# Substitutions in a minibinder against an anti-sigma factor antagonist

The binder covered a mostly helical surface on an anti-sigma factor antagonist from Eubacteriales, where a patch of leucine, valine and methionine side chains adjoins a lysine. All structures and binding outcomes described here were calculated, and none was measured.

Target sequence, possibly one domain of the protein: MLELQTIVKGTDRMIELIGELDIATVDKFKTSVEEARQGATALILNMEKLSFVDSTGVGGLLNVIKSLKNDNIDVKIRNLSAEVYEVFDLLGLPMLLGREVFEQRE

Starting sequence of the 70-residue binder: SSRYLENFARQPPFLGVVYDYILSEAQESFSEEEIEQIQEEVLEEMGPPETVKEGLEVLMRWFEAVQERQ

Folding the sequences together gives this model.
Amino acid sequence: MLELQTIVKGTDRMIELIGELDIATVDKFKTSVEEARQGATALILNMEKLSFVDSTGVGGLLNVIKSLKNDNIDVKIRNLSAEVYEVFDLLGLPMLLGREVFEQRE
Amino acid sequence: SSRYLENFARQPPFLGVVYDYILSEAQESFSEEEIEQIQEEVLEEMGPPETVKEGLEVLMRWFEAVQERQ
Repeated sequence: MLELQTIVKGTDRMIELIGELDIATVDKFKTSVEEARQGATALILNMEKLSFVDSTGVGGLLNVIKSLKNDNIDVKIRNLSAEVYEVFDLLGLPMLLGREVFEQRE
Repeated sequence: SSRYLENFARQPPFLGVVYDYILSEAQESFSEEEIEQIQEEVLEEMGPPETVKEGLEVLMRWFEAVQERQ
């Protein structure tokens, strides 16, 4: 089960991911990002309430982030739980996606 | 917990998603032949992986090698 809520502020978007990102939900996630990215220059994936990801979910996330970057949309991931961040870190996602995706910088 | 994370990281399809991401990045700058040559150089450096953890380490080194050559 995955619920997605999008907050629009000018050209900024925040998508809240609630529940699980996996083979059953990745298409819903991709569709929500495709809708939210229209007119956006920046997009934040708020993962505060994301409780689980599997390999299919990670694949969808990677594809989405690469697509956003190719369109010059500034993408960030925020509020990861320690458990999900450990999965992402173990798999090298900060290196693959760039540490700036995961870190707040001025 | 740590058992959940270990089981997730050991799933074979997961290496595929990392591999595919790196391949898509490499294809922006390099031909198929050049990509294969970079992969061969990494495997000569590190040896063929025998575990999922070793596989991830080889994939990360391959990504670094691609980035260095761009």

Helix 2 of the binder lay across the target, with F14 on target S55, V58 and L91, V17 on target G59, and V18 and I22 on target L96. Binder Y21 reached target L62, K66, L96 and L97. Farther along, binder S24 touched target K66, with which binder E25 and E28 formed salt bridges. From helix 4, binder L56 met target L91, M60 and F63 met target M95 and L96, and E64 met target M95.

Each mutant was built on and compared with the baseline, the best design up to that point. Below, target residues are labelled as such, and all others belong to the binder.

## F8W/Y21T

F8W/Y21T was predicted to impair binding severely, and the starting design remained the baseline. The mutant could not be placed reliably on the target. F8, in helix 1, had made no lasting contact, whereas Y21 had spanned target L62, K66, L96 and L97. Threonine is too short to cover that surface and is less suited to a helix, making Y21T the likelier cause, although an effect of the bulky tryptophan could not be excluded.

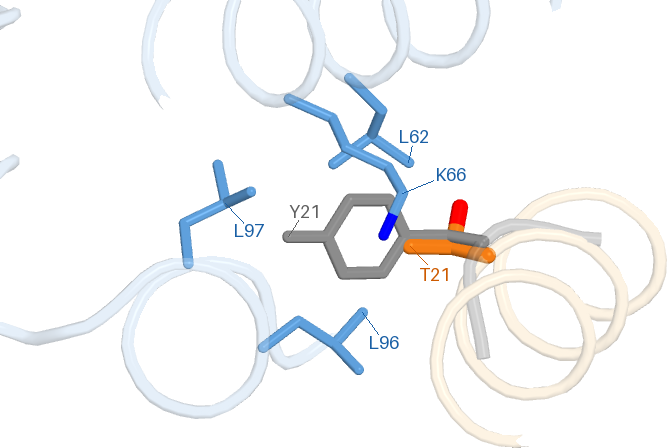
Y21T near target L62, K66, L96 and L97, with the old side chain in gray, the new one in orange and target residues in blue. Each close-up shows one of several predicted models, with close polar atoms joined by dashes; the discussion ignores those that don't recur across predictions.

## F14S

The calculation favored F14S, which became the baseline. F14, early in helix 2, had rested against target S55, V58 and L91, while the serine made no consistent contact. The lost contacts did not explain the gain. One possibility is that the ring crowded this end of the site and a small side chain let the helix settle.

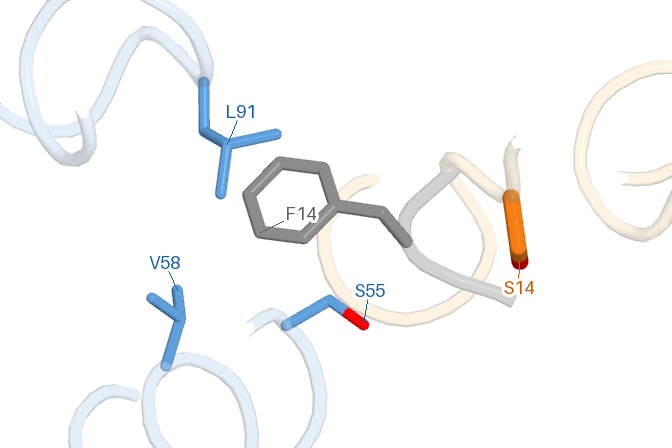
F14S with target S55, V58 and L91.

## E25D

E25D was predicted to be harmless but no better, so it was not kept. The shorter aspartate preserved the salt bridge from helix 2 to target K66. Elsewhere, Y21 gained a hydrogen bond to the backbone of target L96 and E28 gained one to target N70, while V18 lost touch with target L91. Either acidic side chain thus appeared able to serve the lysine.

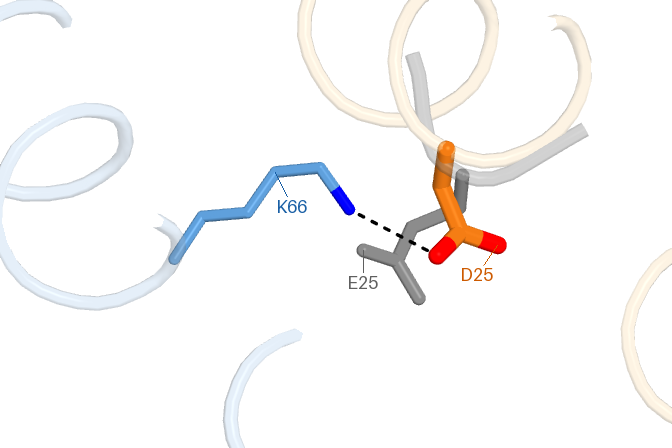
E25D beside target K66.

## E25A/E64D

E25A/E64D was strongly disfavored by the calculation and was discarded. No dependable model of the complex emerged. Alanine removed the carboxylate that had paired with target K66, and aspartate shortened the helix 4 side chain that had lain against target M95. Losing the salt bridge was a plausible cause, but the two substitutions were not separated.

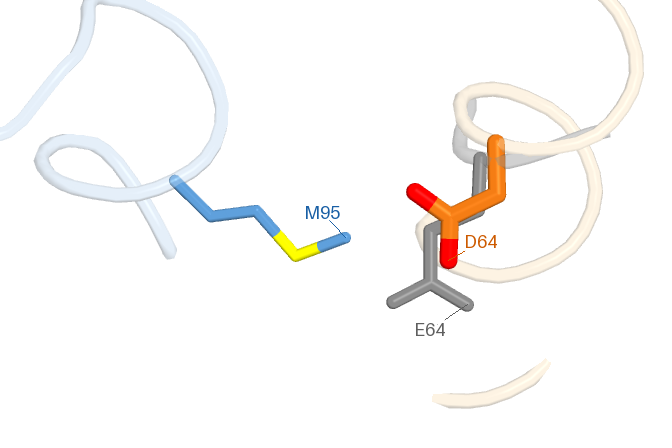
E64D beside target M95.

## Y21F/L56V

Y21F/L56V was predicted to improve binding and joined F14S in the baseline. F21 kept the tyrosine's contacts with target L62, K66, L96 and L97, while V56, in helix 4, only grazed target L90 and L91, where leucine had pressed against the latter. Along helix 2, V17 gained contact with target S55, S24 formed a hydrogen bond to target K66, and E25 added side-chain packing to its salt bridge with that lysine.

Dropping the hydroxyl may have suited the leucine-rich surroundings, and the smaller valine may have allowed the binder to reseat. Neither substitution could be credited alone.

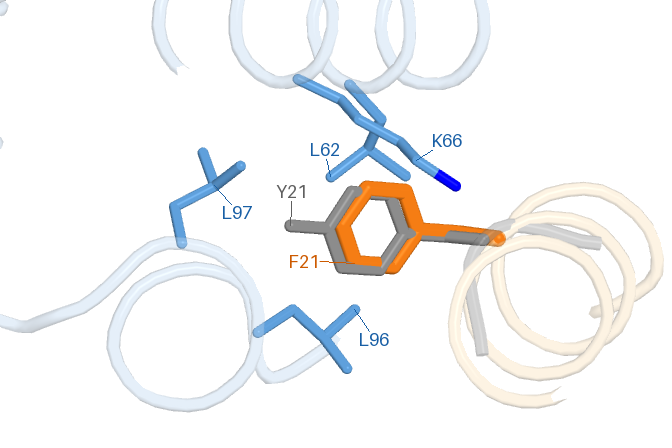
Y21F among target L62, K66, L96 and L97.

## E25R/E64R

A large loss of binding was predicted for E25R/E64R, which was not retained. Its position on the target was too uncertain for contacts to be assigned. E25 had both leaned on target K66 and paired with its charge, so arginine here would exchange attraction for repulsion. E64R also reversed a charge, but beside the neutral target M95, where a direct electrostatic penalty was less likely.

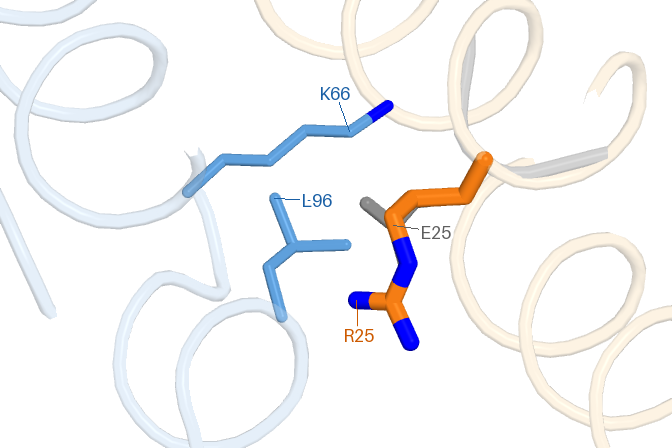
E25R laid onto the earlier design's pose, with target K66 and L96.

## E25R/E64T

E25R/E64T was predicted to be very harmful, and the baseline stood. Again, no bound arrangement could be trusted. Placing a short, neutral threonine next to target M95 instead of arginine made no difference to the outcome. This pointed toward the shared E25R and the loss of the salt bridge to target K66, although both replacements of E64 might have carried costs of their own.

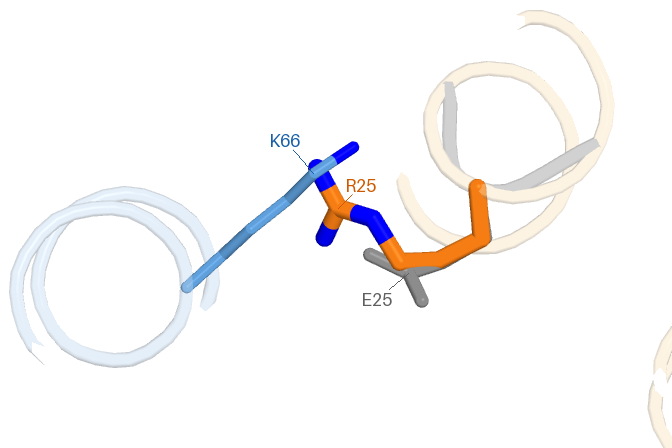
E25R laid onto the earlier design's pose, beside target K66.

## M60Q

The single substitution M60Q was predicted to impair binding greatly and was dropped. From helix 4, methionine had covered target G92, M95 and L96. Glutamine held only the contact with target M95, and a new contact between V18 and target L96 did not compensate. Because the two side chains are similar in length, the result suggested that this patch needed a nonpolar partner and accommodated an amide poorly.

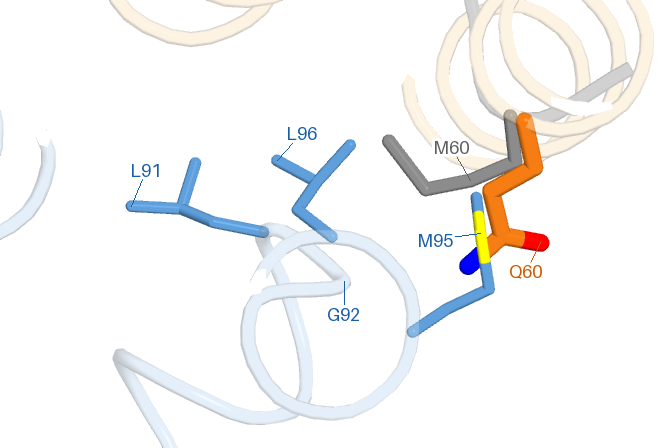
M60Q with target L91, G92, M95 and L96.

## V17K/I22A

The calculation strongly disfavored V17K/I22A, leaving the baseline unchanged. The mutant had no well-defined placement. V17 had sat against target S55 and G59, where the absence of a side chain on glycine lets a neighboring helix come close. A long, charged lysine may have fitted badly there, while alanine would fall short of target L96, which I22 had touched. Either change to helix 2 could have been responsible.

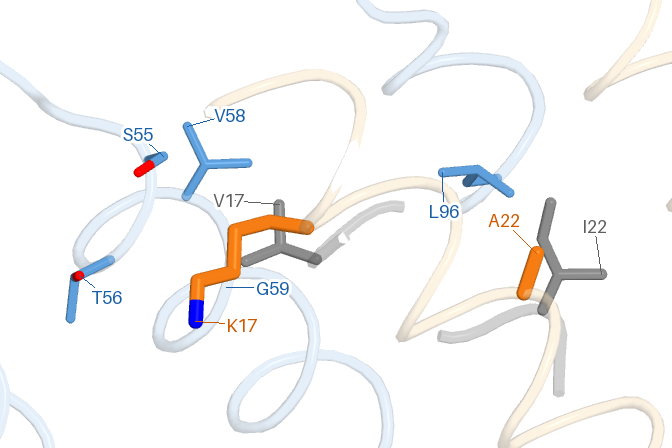
V17K/I22A with target S55, T56, V58, G59 and L96.

## P12N/V52P

P12N/V52P was predicted to be helpful, and both substitutions were carried into the baseline. Neither position 12, in the loop before helix 2, nor position 52, at the start of helix 4, held a contact with the target before or after. Nevertheless, S14 came to rest on target L91, V17 on target V58 and V18 on target L96, while F21 lost target L97.

The effect was presumably indirect. Asparagine can cap a helix and proline is often well suited to a first helical turn, so either may have adjusted how the helices were presented.

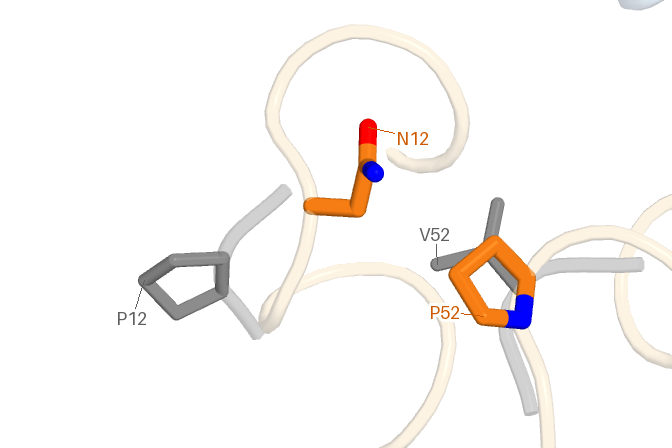
P12N/V52P, with no target residue close enough to be drawn.

## V17S/S24F

For V17S/S24F, binding was predicted to be much weaker, and the mutant was set aside. Valine had fitted against target V58 and G59, whereas serine merely brushed target S55, G59 and L62. Phenylalanine at position 24 could not make the serine's hydrogen bond to target K66 and scarcely contacted it. E25 also lost its packing against that lysine, although F21 regained target L97. Both a nonpolar fit and a polar link were given up, and their separate costs were unknown.

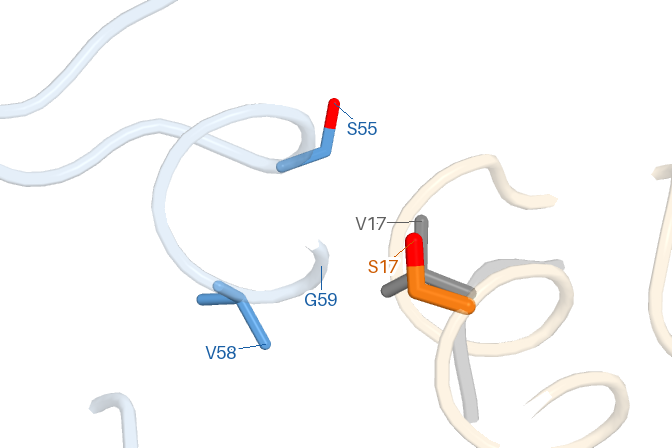
V17S facing target S55, V58 and G59.

## S24E/F63V

S24E/F63V was predicted to be markedly harmful and was not adopted. Despite its complementary charge, E24 formed no stable interaction with target K66, so the serine's hydrogen bond went unreplaced. In helix 4, V63 still reached target M95 but no longer target L96, both of which the phenylalanine had covered. V17 also lost target G59. The missing ring, the missing hydrogen bond or both could have loosened the interface.

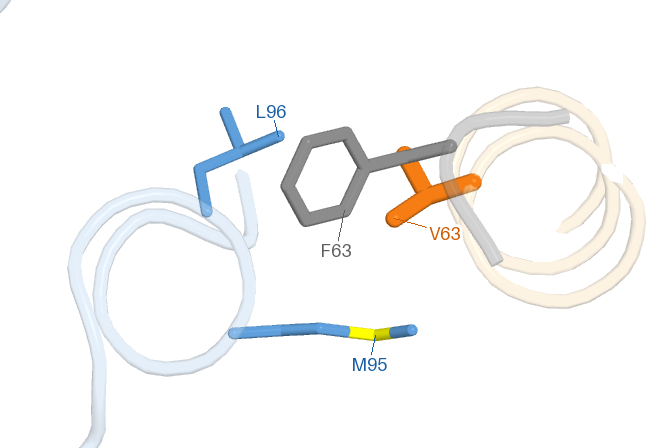
F63V with target M95 and L96.

## E64R

E64R alone was predicted to leave binding essentially unchanged, and the baseline kept glutamate. Arginine lay against target M95 as glutamate had, suggesting that the contact relied on the aliphatic part of the side chain and not on its charge. This strengthened the case against E25R in the earlier E25R/E64R mutant, although the baseline had since changed.

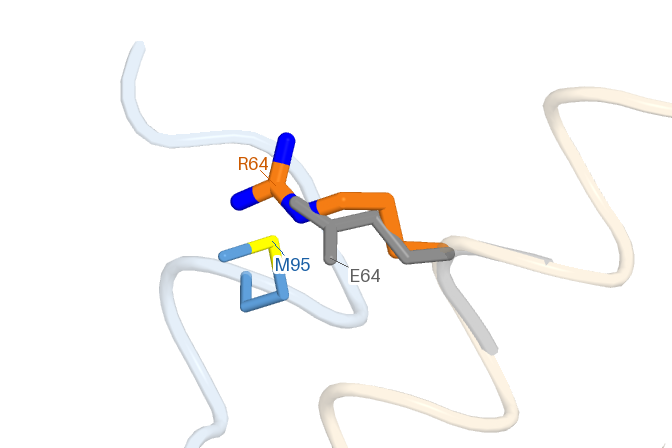
E64R beside target M95.

## P13D/F21L

P13D/F21L was predicted to impair binding substantially, so neither substitution was kept. The calculation found no convincing way to seat the mutant. P13, at the start of helix 2, had only skimmed target S55, while F21 had engaged target L62, K66 and L96. Leucine is nonpolar but lacks the reach and flat face of the ring, which may have mattered here. Replacing the rigid proline with an acid could also have contributed.

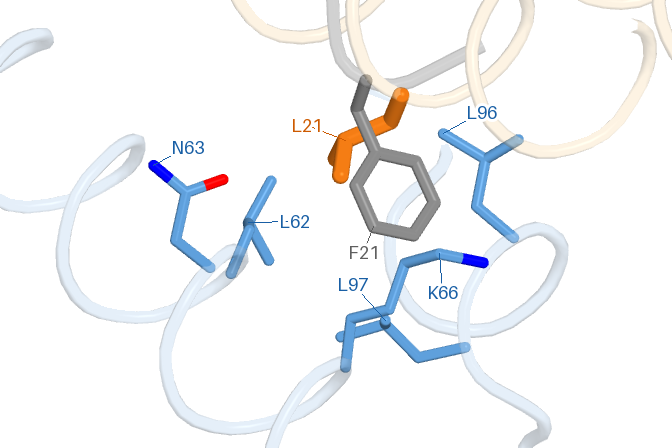
F21L with target L62, N63, K66, L96 and L97.

## V17P/E25Y

V17P/E25Y was heavily disfavored by the calculation and did not displace the baseline. Its bound geometry remained unresolved. Proline within helix 2 would remove a backbone hydrogen bond and might bend the helix just where valine had met target V58 and G59. Tyrosine, in turn, could not sustain the salt bridge to target K66. Either could account for the result.

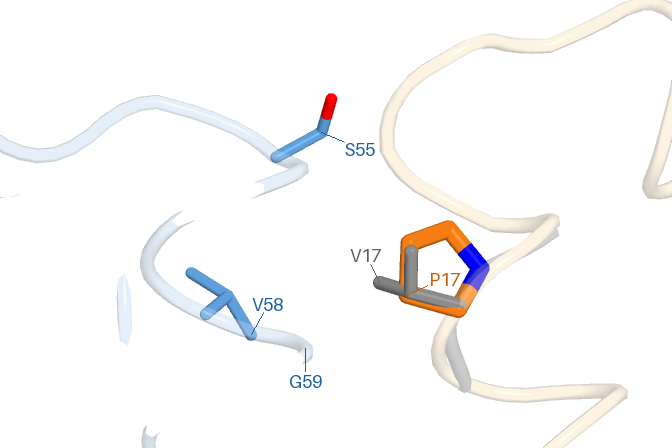
V17P laid onto the earlier design's pose, with target S55, V58 and G59.

## F21L/E28N

The prediction for F21L/E28N was a severe impairment of binding, and the baseline was retained. No credible complex was obtained. Asparagine removed the charge with which E28 had paired with target K66, and leucine again replaced the ring that had bridged target L62, K66 and L96. Similar outcomes with different partners implicated F21L, but it was never examined alone, and the cost of E28N remained uncertain.

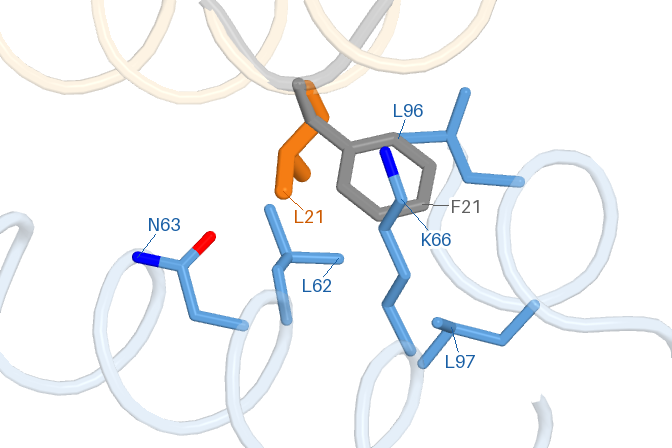
F21L near target L62, N63, K66, L96 and L97.

## The final design

The best design overall carried P12N/F14S/Y21F/V52P/L56V. It was predicted to bind far better than the starting design, and its interface was modelled with confidence.

Final binder sequence: SSRYLENFARQNPSLGVVYDFILSEAQESFSEEEIEQIQEEVLEEMGPPETPKEGVEVLMRWFEAVQERQ

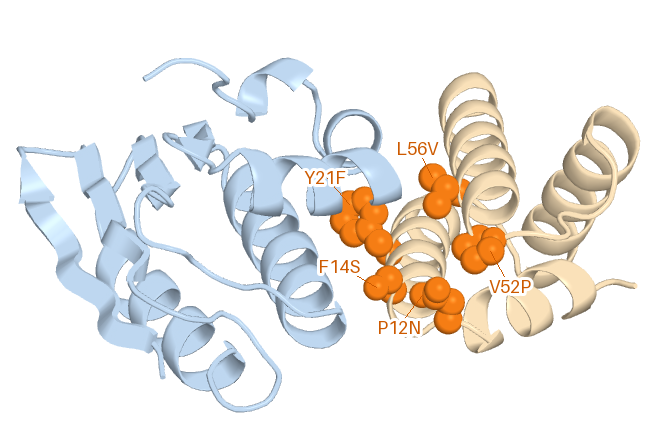
The final complex, with the target in pale blue, the binder in pale orange and side chains that differ from the start as orange spheres.

## What the predictions favored at this site

The predictions favored nonpolar coverage of the patch around target L62, M95 and L96. This came from an aromatic ring at position 21, methionine at 60 and phenylalanine at 63, supported by V18 and I22, with a compact valine at 17 against target V58 and G59. The evidence was most direct at position 60, where glutamine alone was very harmful. Mutants with smaller side chains at 21, 22 or 63, or with lysine, serine or proline at 17, were all disfavored, though each carried a second substitution.

Around target K66, the favored arrangement was an acid at 25, either glutamate or aspartate, together with glutamate at 28 and a hydrogen-bonding serine at 24. Every mutant lacking the acid at 25 was strongly disfavored, again always with another change present, so neutralizing or reversing that charge appeared best avoided.

Near target L91, extra bulk brought no predicted advantage: serine was preferred to phenylalanine at 14, and valine at 56 was favored in combination with Y21F. Position 64 accepted a long side chain of either charge against target M95. Finally, the calculation favored N12 and P52 as a pair, indicating that residues at the starts of the helices could shape the interface without touching the target.